Researcher: What surface of the target does this antibody Fv cover?

Modeller: A patch of helices, strands and loops on an SRF-like protein from Agaricomycotina, mixing aromatic and charged side chains. Every structure and effect here is computed, and none has experimental confirmation.

Researcher: The target sequence is MGRRKIEIQPIQHDRNRSVTFLKRKNGLFKKAYELGVLCSADVAVIVFGHNHKLYEYCSTDINALLTRQREVCRACPVHCRLSLTQLIVQWRS

The starting design, numbered sequentially along each chain, is VH: QVQLQQSGPELVKPGASVKISCKASGYDFTSHKMSWVKQRPGEGPEWIGRIVPELGMGSSTGKFKDKATLTADKSSNTAYIHLSSLTSEDSAVYFCARVASSSSFDYWGQGTTLTVSS VL: DIQMTQSPASLSASVGEAVTITCRLSENVYNTLAWYQQKQGKSPQLLVYRASSLAEGVPSRFSGSGSGTQFSLKINSLQPEDFGTYYCQHSVNNRVTFGGGTKLEIK

Co-folded model of the target and the binder:
Amino acid sequence: MGRRKIEIQPIQHDRNRSVTFLKRKNGLFKKAYELGVLCSADVAVIVFGHNHKLYEYCSTDINALLTRQREVCRACPVHCRLSLTQLIVQWRS
Amino acid sequence: QVQLQQSGPELVKPGASVKISCKASGYDFTSHKMSWVKQRPGEGPEWIGRIVPELGMGSSTGKFKDKATLTADKSSNTAYIHLSSLTSEDSAVYFCARVASSSSFDYWGQGTTLTVSS
Amino acid sequence: DIQMTQSPASLSASVGEAVTITCRLSENVYNTLAWYQQKQGKSPQLLVYRASSLAEGVPSRFSGSGSGTQFSLKINSLQPEDFGTYYCQHSVNNRVTFGGGTKLEIK
């Protein structure tokens, strides 16, 4: 009784990949909106697509959220390594 | 030049509904959120909620959840607020305001006066 | 819920004087605080965003300061056109709240 789930792997066909990207990006942004409204949360989503195009959604000023994220990382450097892919780090002032 | 042009004043009876429009020009309508604000005479502004035209999603705060429905029409660059089951407490000036990336409201409509009277 | 206290509620000052209006919040709002001026019968107008950045066309006699839980709007050398009501506004936790307002009357 085996059922195969839809596998998550790279899409090879250019047109299928582009259509899937737009659909999934829009769905992701809608979920981010819902999370923010339902849970009274501030949410930021940043996506770089093909040709280095930036897509973003933020419930508020993204600069304020990035500043908050850096402050959390400064207060607990171990968690910064786990939660930040950028090398923007101010370790202890 | 960014402009937000609101529909004209409304005089309505209790229990009716009204739809106020806010037509945007001078910018890409989908590049910014739009908020709605209520202001009664002698009182400060009160935020009703906002719509994200790019996503086609809007919401109002819990106080306005069953009172106000926020929508947008991208083809006409127009945001709407629909107010239902009107009472005298709904008499106010209603503003639309564009939301900047800073989350401040950088451009405001001229306001629409709603009068609910028997 | 973030409590927001704007003071003073009213203020009277002469042309050429300086005034300061304060907004205090019960929680950290970082720099996501704006100031608006509203003249009677008109829409609010943005003066300051991100706590201290002047909106386009706003005279340099206006300045904003503060961060976190306490913010101020200062108006140097008051002009006759500065009378009206001033509001602070925050936008964190996916909510927007305005302060109670400060009526500024010019003597």

Could VH Leu55Tyr+Gly58Ser+Ser59Leu boost binding?

Modeller: No, predicted binding falls sharply. In the baseline, our best design so far, these CDR-H2 residues grip the target: Leu55 rests against its Phe29 and Tyr57, while Gly58 and Ser59 hydrogen-bond to its Tyr33. The variant has no reliable pose. Added bulk or the lost serine hydroxyl could be responsible, but the mutations cannot be separated.

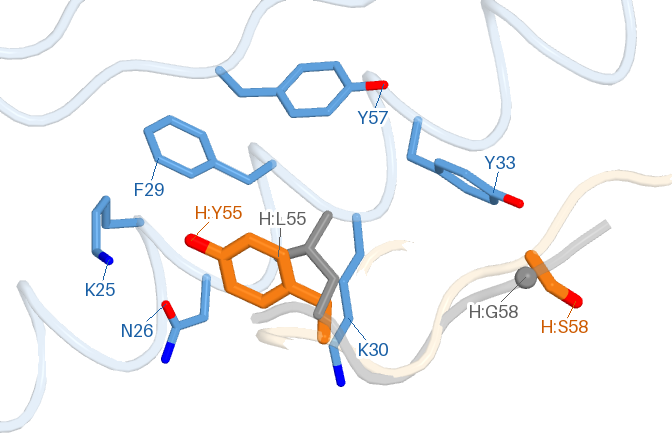
VH Leu55Tyr+Gly58Ser is overlaid on the earlier pose near target Phe29, Tyr33 and Tyr57, with old side chains gray, new ones orange and target residues blue. The close-ups each come from a single predicted structure, whose polar contacts are dashed; only those that persist from model to model count as bonds in the text.

Researcher: How does VH Arg50Tyr+Leu55Arg with VL Thr32Lys affect recognition?

Modeller: Predicted recognition suffers badly. VH Arg50 and VL Thr32 only graze the target in the baseline, whereas VH Leu55 fills an aromatic patch near target Lys30, where a positive charge may be unwelcome. That remains a guess, with three mutations and no trustworthy placement of the variant.

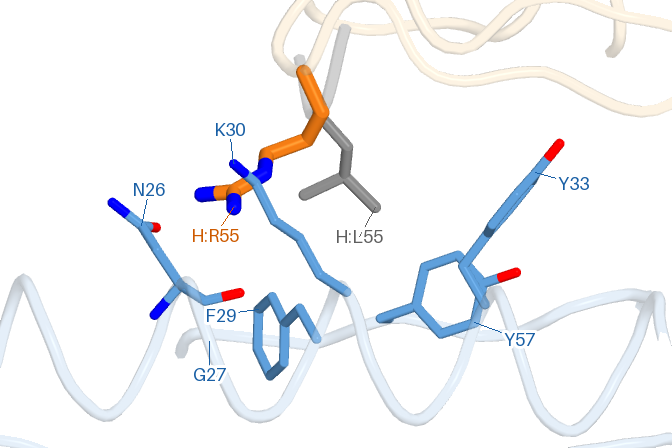
VH Leu55Arg is overlaid on the earlier pose near target Phe29, Lys30 and Tyr57.

Researcher: Can the VL Asn93Ser variant out-bind the baseline?

Modeller: No, it is predicted to tie. This CDR-L3 position hydrogen-bonds to target Asp42 through its backbone, which serine does equally well. Neighbouring VL Asn94 trades its packing on target Ser40 for Val37. We keep the baseline.

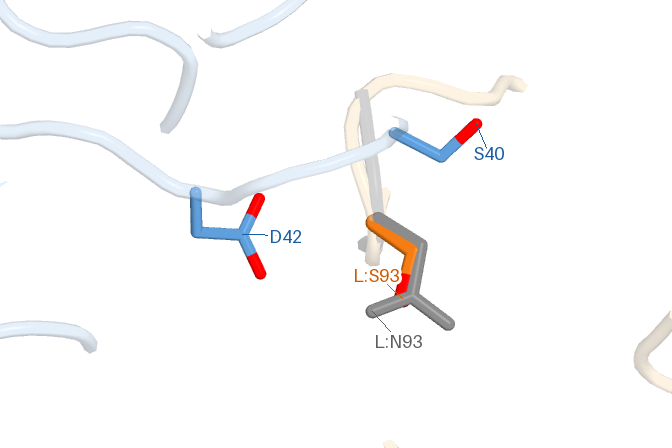
VL Asn93Ser is shown with target Ser40 and Asp42.

Researcher: Does VH Arg50Lys compromise recognition?

Modeller: No, recognition looks unaffected in the prediction. Both side chains are positive, and both merely brush target Tyr33 and Ser59 from CDR-H2. VL Asn94 slips off target Ser40 at no evident cost. Arginine stays.

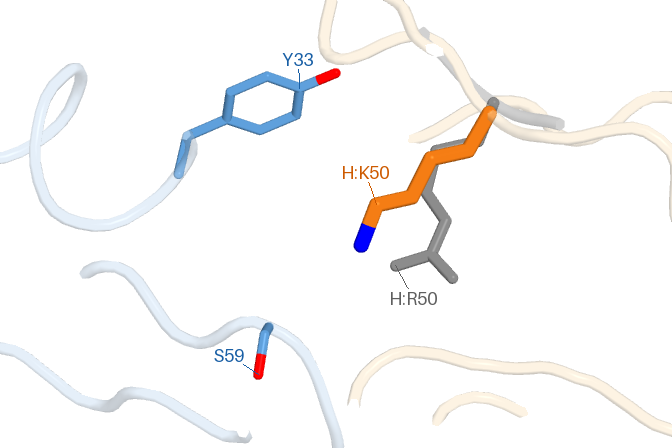
VH Arg50Lys is shown with target Tyr33 and Ser59.

Researcher: Does VH Met57Leu with VL Thr32Gly+Val92Leu make a better binder?

Modeller: No, a worse one, as modelled. VH Met57 lies along target Lys30, Tyr33 and Glu34, and the shorter leucine misses Glu34. Glycine at VL 32 gives up light contact with target Thr60, Asp61 and Ala64, while VL Leu92 only skims Asp42 and Arg68. Either loss might matter, and this round cannot say which.

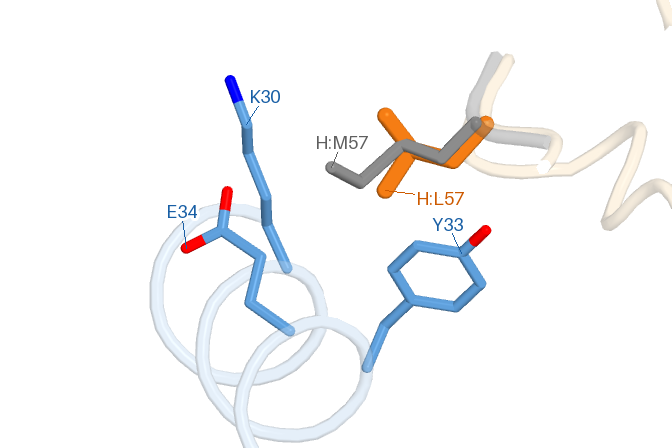
VH Met57Leu is shown with target Lys30, Tyr33 and Glu34.

Researcher: Describe how VH Gly58Leu+Ser102Ile with VL Asn31Thr binds compared with the baseline.

Modeller: It is expected to bind far more weakly, with no dependable pose. VH Ser102 and VL Asn31 are marginal contacts in the baseline, near target Asp61 and Ala64 respectively. VH Gly58 bonds to target Tyr33 through its backbone, making it the natural suspect, though it is not isolated here.

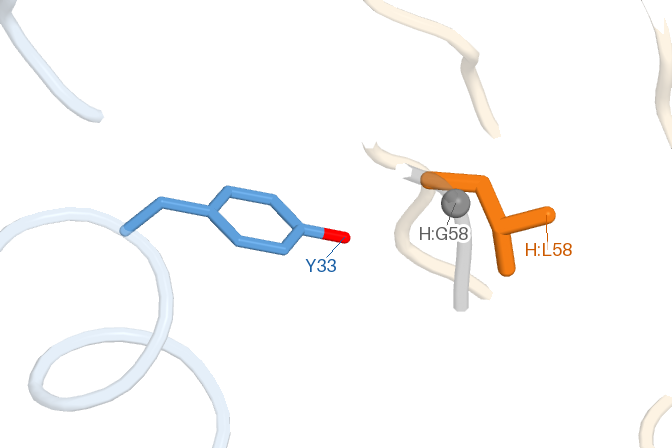
VH Gly58Leu is shown with target Tyr33.

Researcher: Could VH Ser103Ala strengthen binding?

Modeller: Yes, predicted binding improves, and this becomes the baseline. The CDR-H3 serine hydrogen-bonds to target Thr60 and the backbone of Asp61, while alanine simply nestles against Thr60. A buried hydroxyl must give up its bonds to water, so perhaps those interface bonds do not repay the cost and a methyl group fits more cheaply.

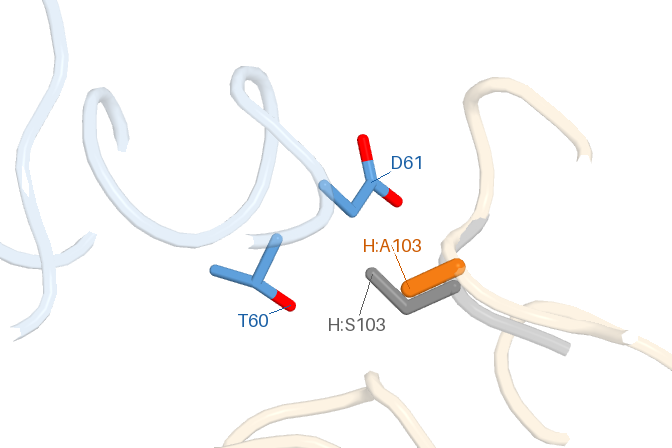
VH Ser103Ala is shown with target Thr60 and Asp61.

Researcher: Help me understand what VH Ser102Thr does to recognition.

Modeller: Computed recognition is essentially the same. Threonine keeps the hydroxyl and adds a methyl, but like serine it hardly reaches target Asp61. VL Asn94 again loses its packing on target Ser40. The mutation is not kept.

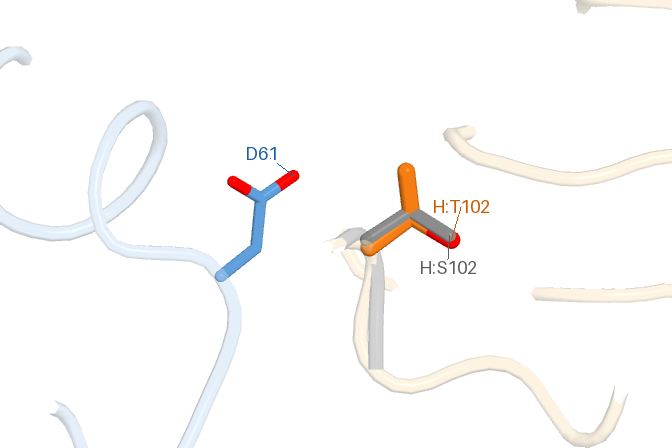
VH Ser102Thr is shown with target Asp61.

Researcher: Can VH Val52Tyr+Ser101Leu with VL Asn31His out-bind the baseline?

Modeller: No, it is predicted to fall far short. In the baseline, VH Val52 sits against target Tyr33, while VH Ser101 and VL Asn31 make only glancing contact. A tyrosine ring might crowd the space valine occupies, but the variant finds no convincing pose, so the cause stays open.

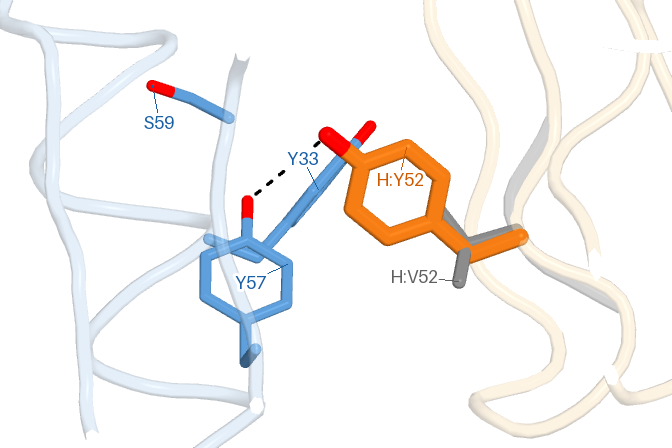
VH Val52Tyr is shown with target Tyr33, Tyr57 and Ser59.

Researcher: Does VH Glu54Arg+Ser101Asn with VL Arg50Lys compromise recognition?

Modeller: Yes, severely, according to the prediction. VL Arg50 in CDR-L2 forms a salt bridge with target Asp61, which lysine only brushes. VH Glu54 lies near target Lys25, and arginine reverses that charge pairing and edges toward target Glu56 instead. VH Asn101 retains only faint contact with Asp61. Disrupted electrostatics is plausible, though no single mutation can be blamed.

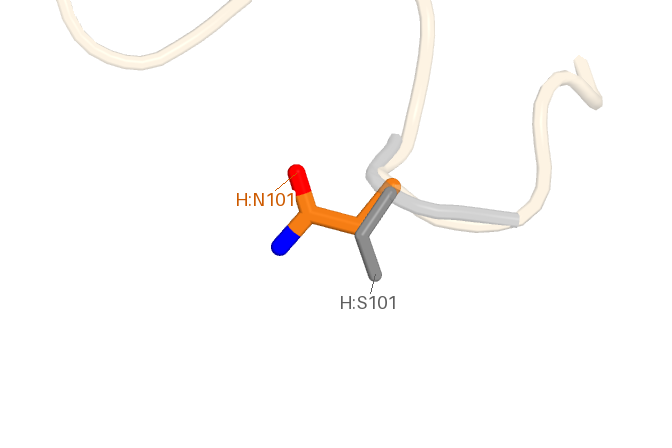
VH Ser101Asn is shown with no target residue close enough to draw.

Researcher: Does VL Thr32Val make a better binder?

Modeller: Yes, it is predicted to, and we carry it forward. Both residues lightly touch target Thr60, Asp61 and Ala64 from CDR-L1, so the contacts do not explain the gain. Valine has threonine's shape with a methyl replacing the hydroxyl, which may suit a partly buried spot.

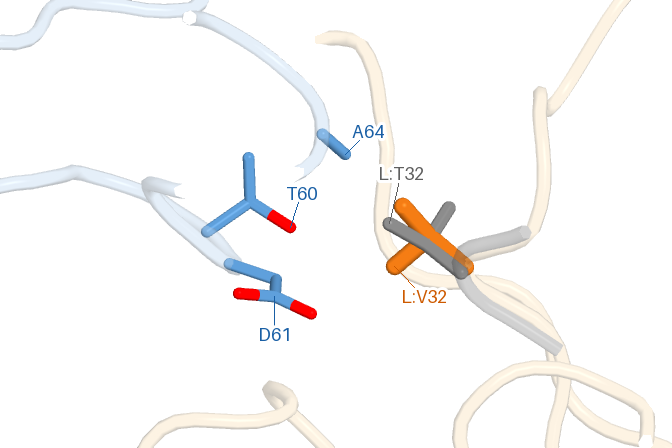
VL Thr32Val is shown with target Thr60, Asp61 and Ala64.

Researcher: How does VH Ser101Lys+Ser102Thr with VL Val92Met bind compared with the baseline?

Modeller: More tightly, in the prediction, so all three join the baseline. VH Lys101 brings positive charge near target Asp61, though it and VH Thr102 remain peripheral. VL Met92 extends valine's slight contact with target Asp42 to Thr60 and Leu65. Meanwhile VL Tyr30 swaps its hydrogen bond from target Arg68 to Glu71 and gains packing on Thr67 and Glu71. Ser102Thr was neutral alone, which hints at the other two, but the credit belongs to the set.

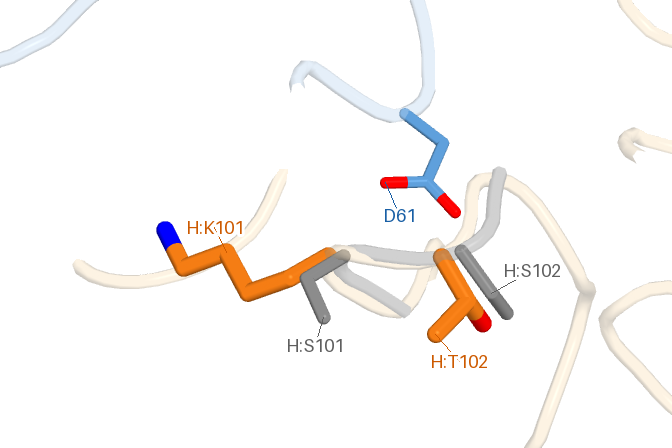
VH Ser101Lys+Ser102Thr is shown with target Asp61.

Researcher: Could VH Gly58Leu alone boost binding?

Modeller: No, it is expected to reduce binding. The backbone hydrogen bond to target Tyr33 survives, but leucine adds no contact and VH Leu55 loses the packing it now has on target Lys30. Glycine may allow a backbone shape that a side chain strains.

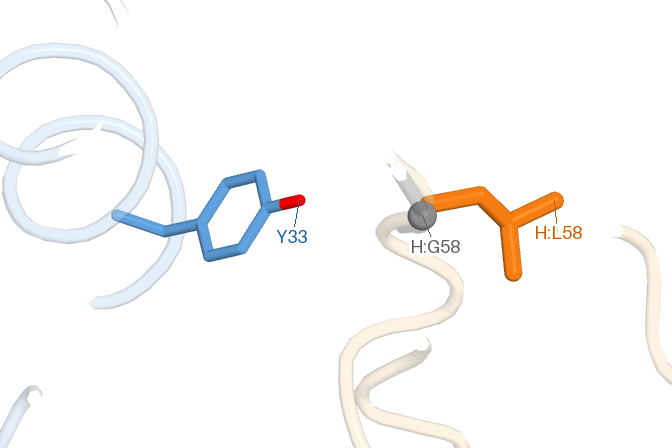
VH Gly58Leu is shown with target Tyr33.

Researcher: What effect does VH Lys101Ile with VL Asn93Ser+Asn94Leu have on recognition?

Modeller: Modelled recognition suffers greatly. VL Asn94 hydrogen-bonds to the backbone of target Gly36 and Ala41, and through its own backbone to Asp42. Leucine only packs against Gly36 and Ser59. The bond from VL 93 to Asp42 also goes, as does that from VH Lys33 to target Ser59. VH Ile101 removes a charge near target Asp61, and new packing there by VL Val32 does not compensate. Since Asn93Ser was harmless earlier, I suspect Asn94Leu most, without proof.

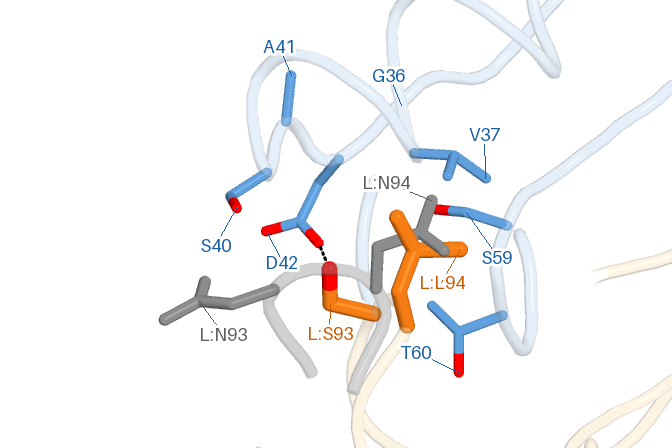
VL Asn93Ser+Asn94Leu is shown with target Gly36, Ser40, Ala41 and Asp42.

Researcher: Can VH Met57Leu alone out-bind the baseline?

Modeller: No, the prediction is a tie, so methionine stays. Leucine keeps target Lys30 and Tyr33 but misses Glu34. VH Gly58 loses its bond to Tyr33, while VL Tyr30 gains packing on target Ala64. This suggests the VL mutations caused the earlier drop with Met57Leu, although the baseline has since changed.

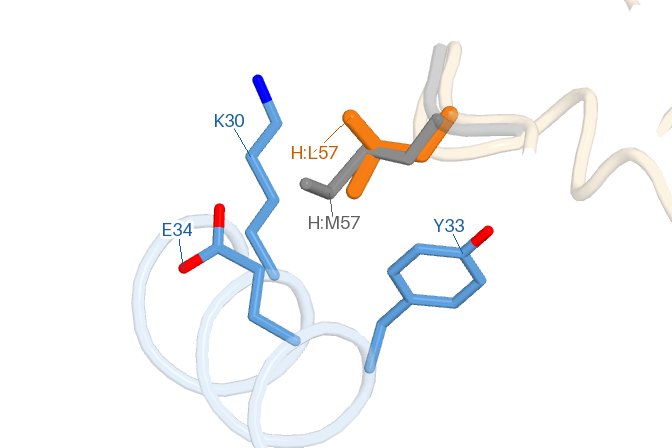
VH Met57Leu is shown with target Lys30, Tyr33 and Glu34.

Researcher: Does VH Gly58Val compromise recognition?

Modeller: Yes, predicted recognition is worse, and glycine stays. The backbone bond to target Tyr33 persists, so the contacts offer no explanation. With leucine also unfavourable, this position probably needs glycine's flexibility or small size.

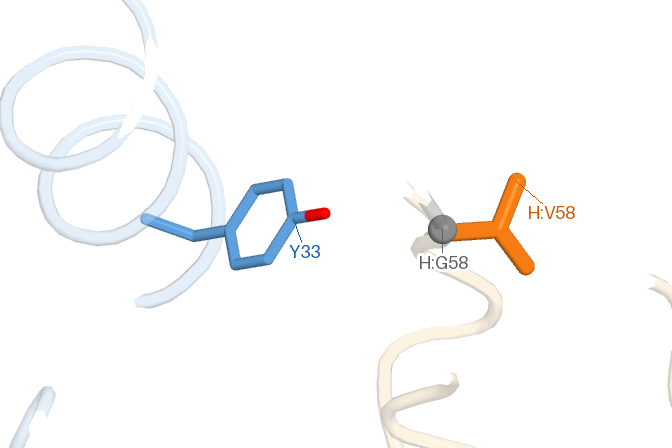
VH Gly58Val is shown with target Tyr33.

Researcher: Which design comes out best overall?

Modeller: The one carrying VH Ser101Lys+Ser102Thr+Ser103Ala and VL Thr32Val+Val92Met. It is predicted to bind far better than the start, with a confidently modelled interface. Its sequence is VH: QVQLQQSGPELVKPGASVKISCKASGYDFTSHKMSWVKQRPGEGPEWIGRIVPELGMGSSTGKFKDKATLTADKSSNTAYIHLSSLTSEDSAVYFCARVAKTASFDYWGQGTTLTVSS VL: DIQMTQSPASLSASVGEAVTITCRLSENVYNVLAWYQQKQGKSPQLLVYRASSLAEGVPSRFSGSGSGTQFSLKINSLQPEDFGTYYCQHSMNNRVTFGGGTKLEIK

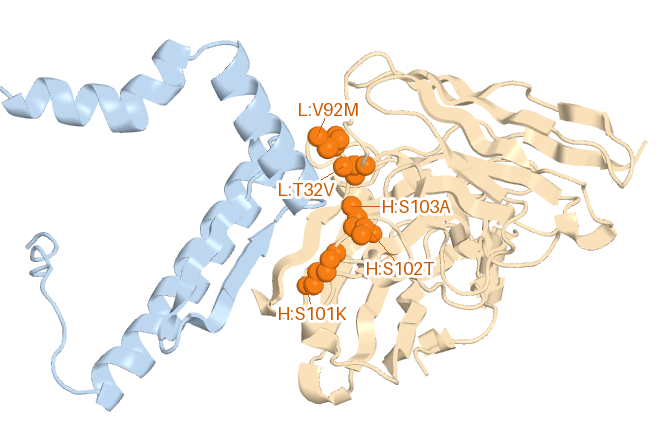
The final complex shows the target in pale blue, the binder in pale orange and side chains that differ from the start as orange spheres.

Researcher: What does this target want from a binder?

Modeller: The predictions favor a compact CDR-H2 around target Tyr33: valine at VH 52, leucine at 55 against target Phe29 and Tyr57, methionine or leucine at 57, glycine at 58 and a hydrogen-bonding serine at 59. Polar anchors complete the grip. VH Lys33 bonds to the backbone of target Cys58 and Ser59, and VH Glu54 now forms a salt bridge with target Lys25. VL Arg50 pairs with target Asp61, VL Tyr30 lies against the helix bearing Glu71, and CDR-L3 holds target Gly36, Ala41, Asp42 and Thr60 through backbone bonds and the Asn94 side chain.

Near target Thr60, they favor small nonpolar residues at VH 103 and VL 32, with VH Lys101 and VL Met92 supported only as part of a set. VH 50, VH 102 and VL 93 tolerate conservative swaps. They argue most directly against leucine or valine at VH 58 and, on evidence from combined mutations, against enlarging the CDR-H2 contacts, disturbing the charge pairs or making VL 94 hydrophobic.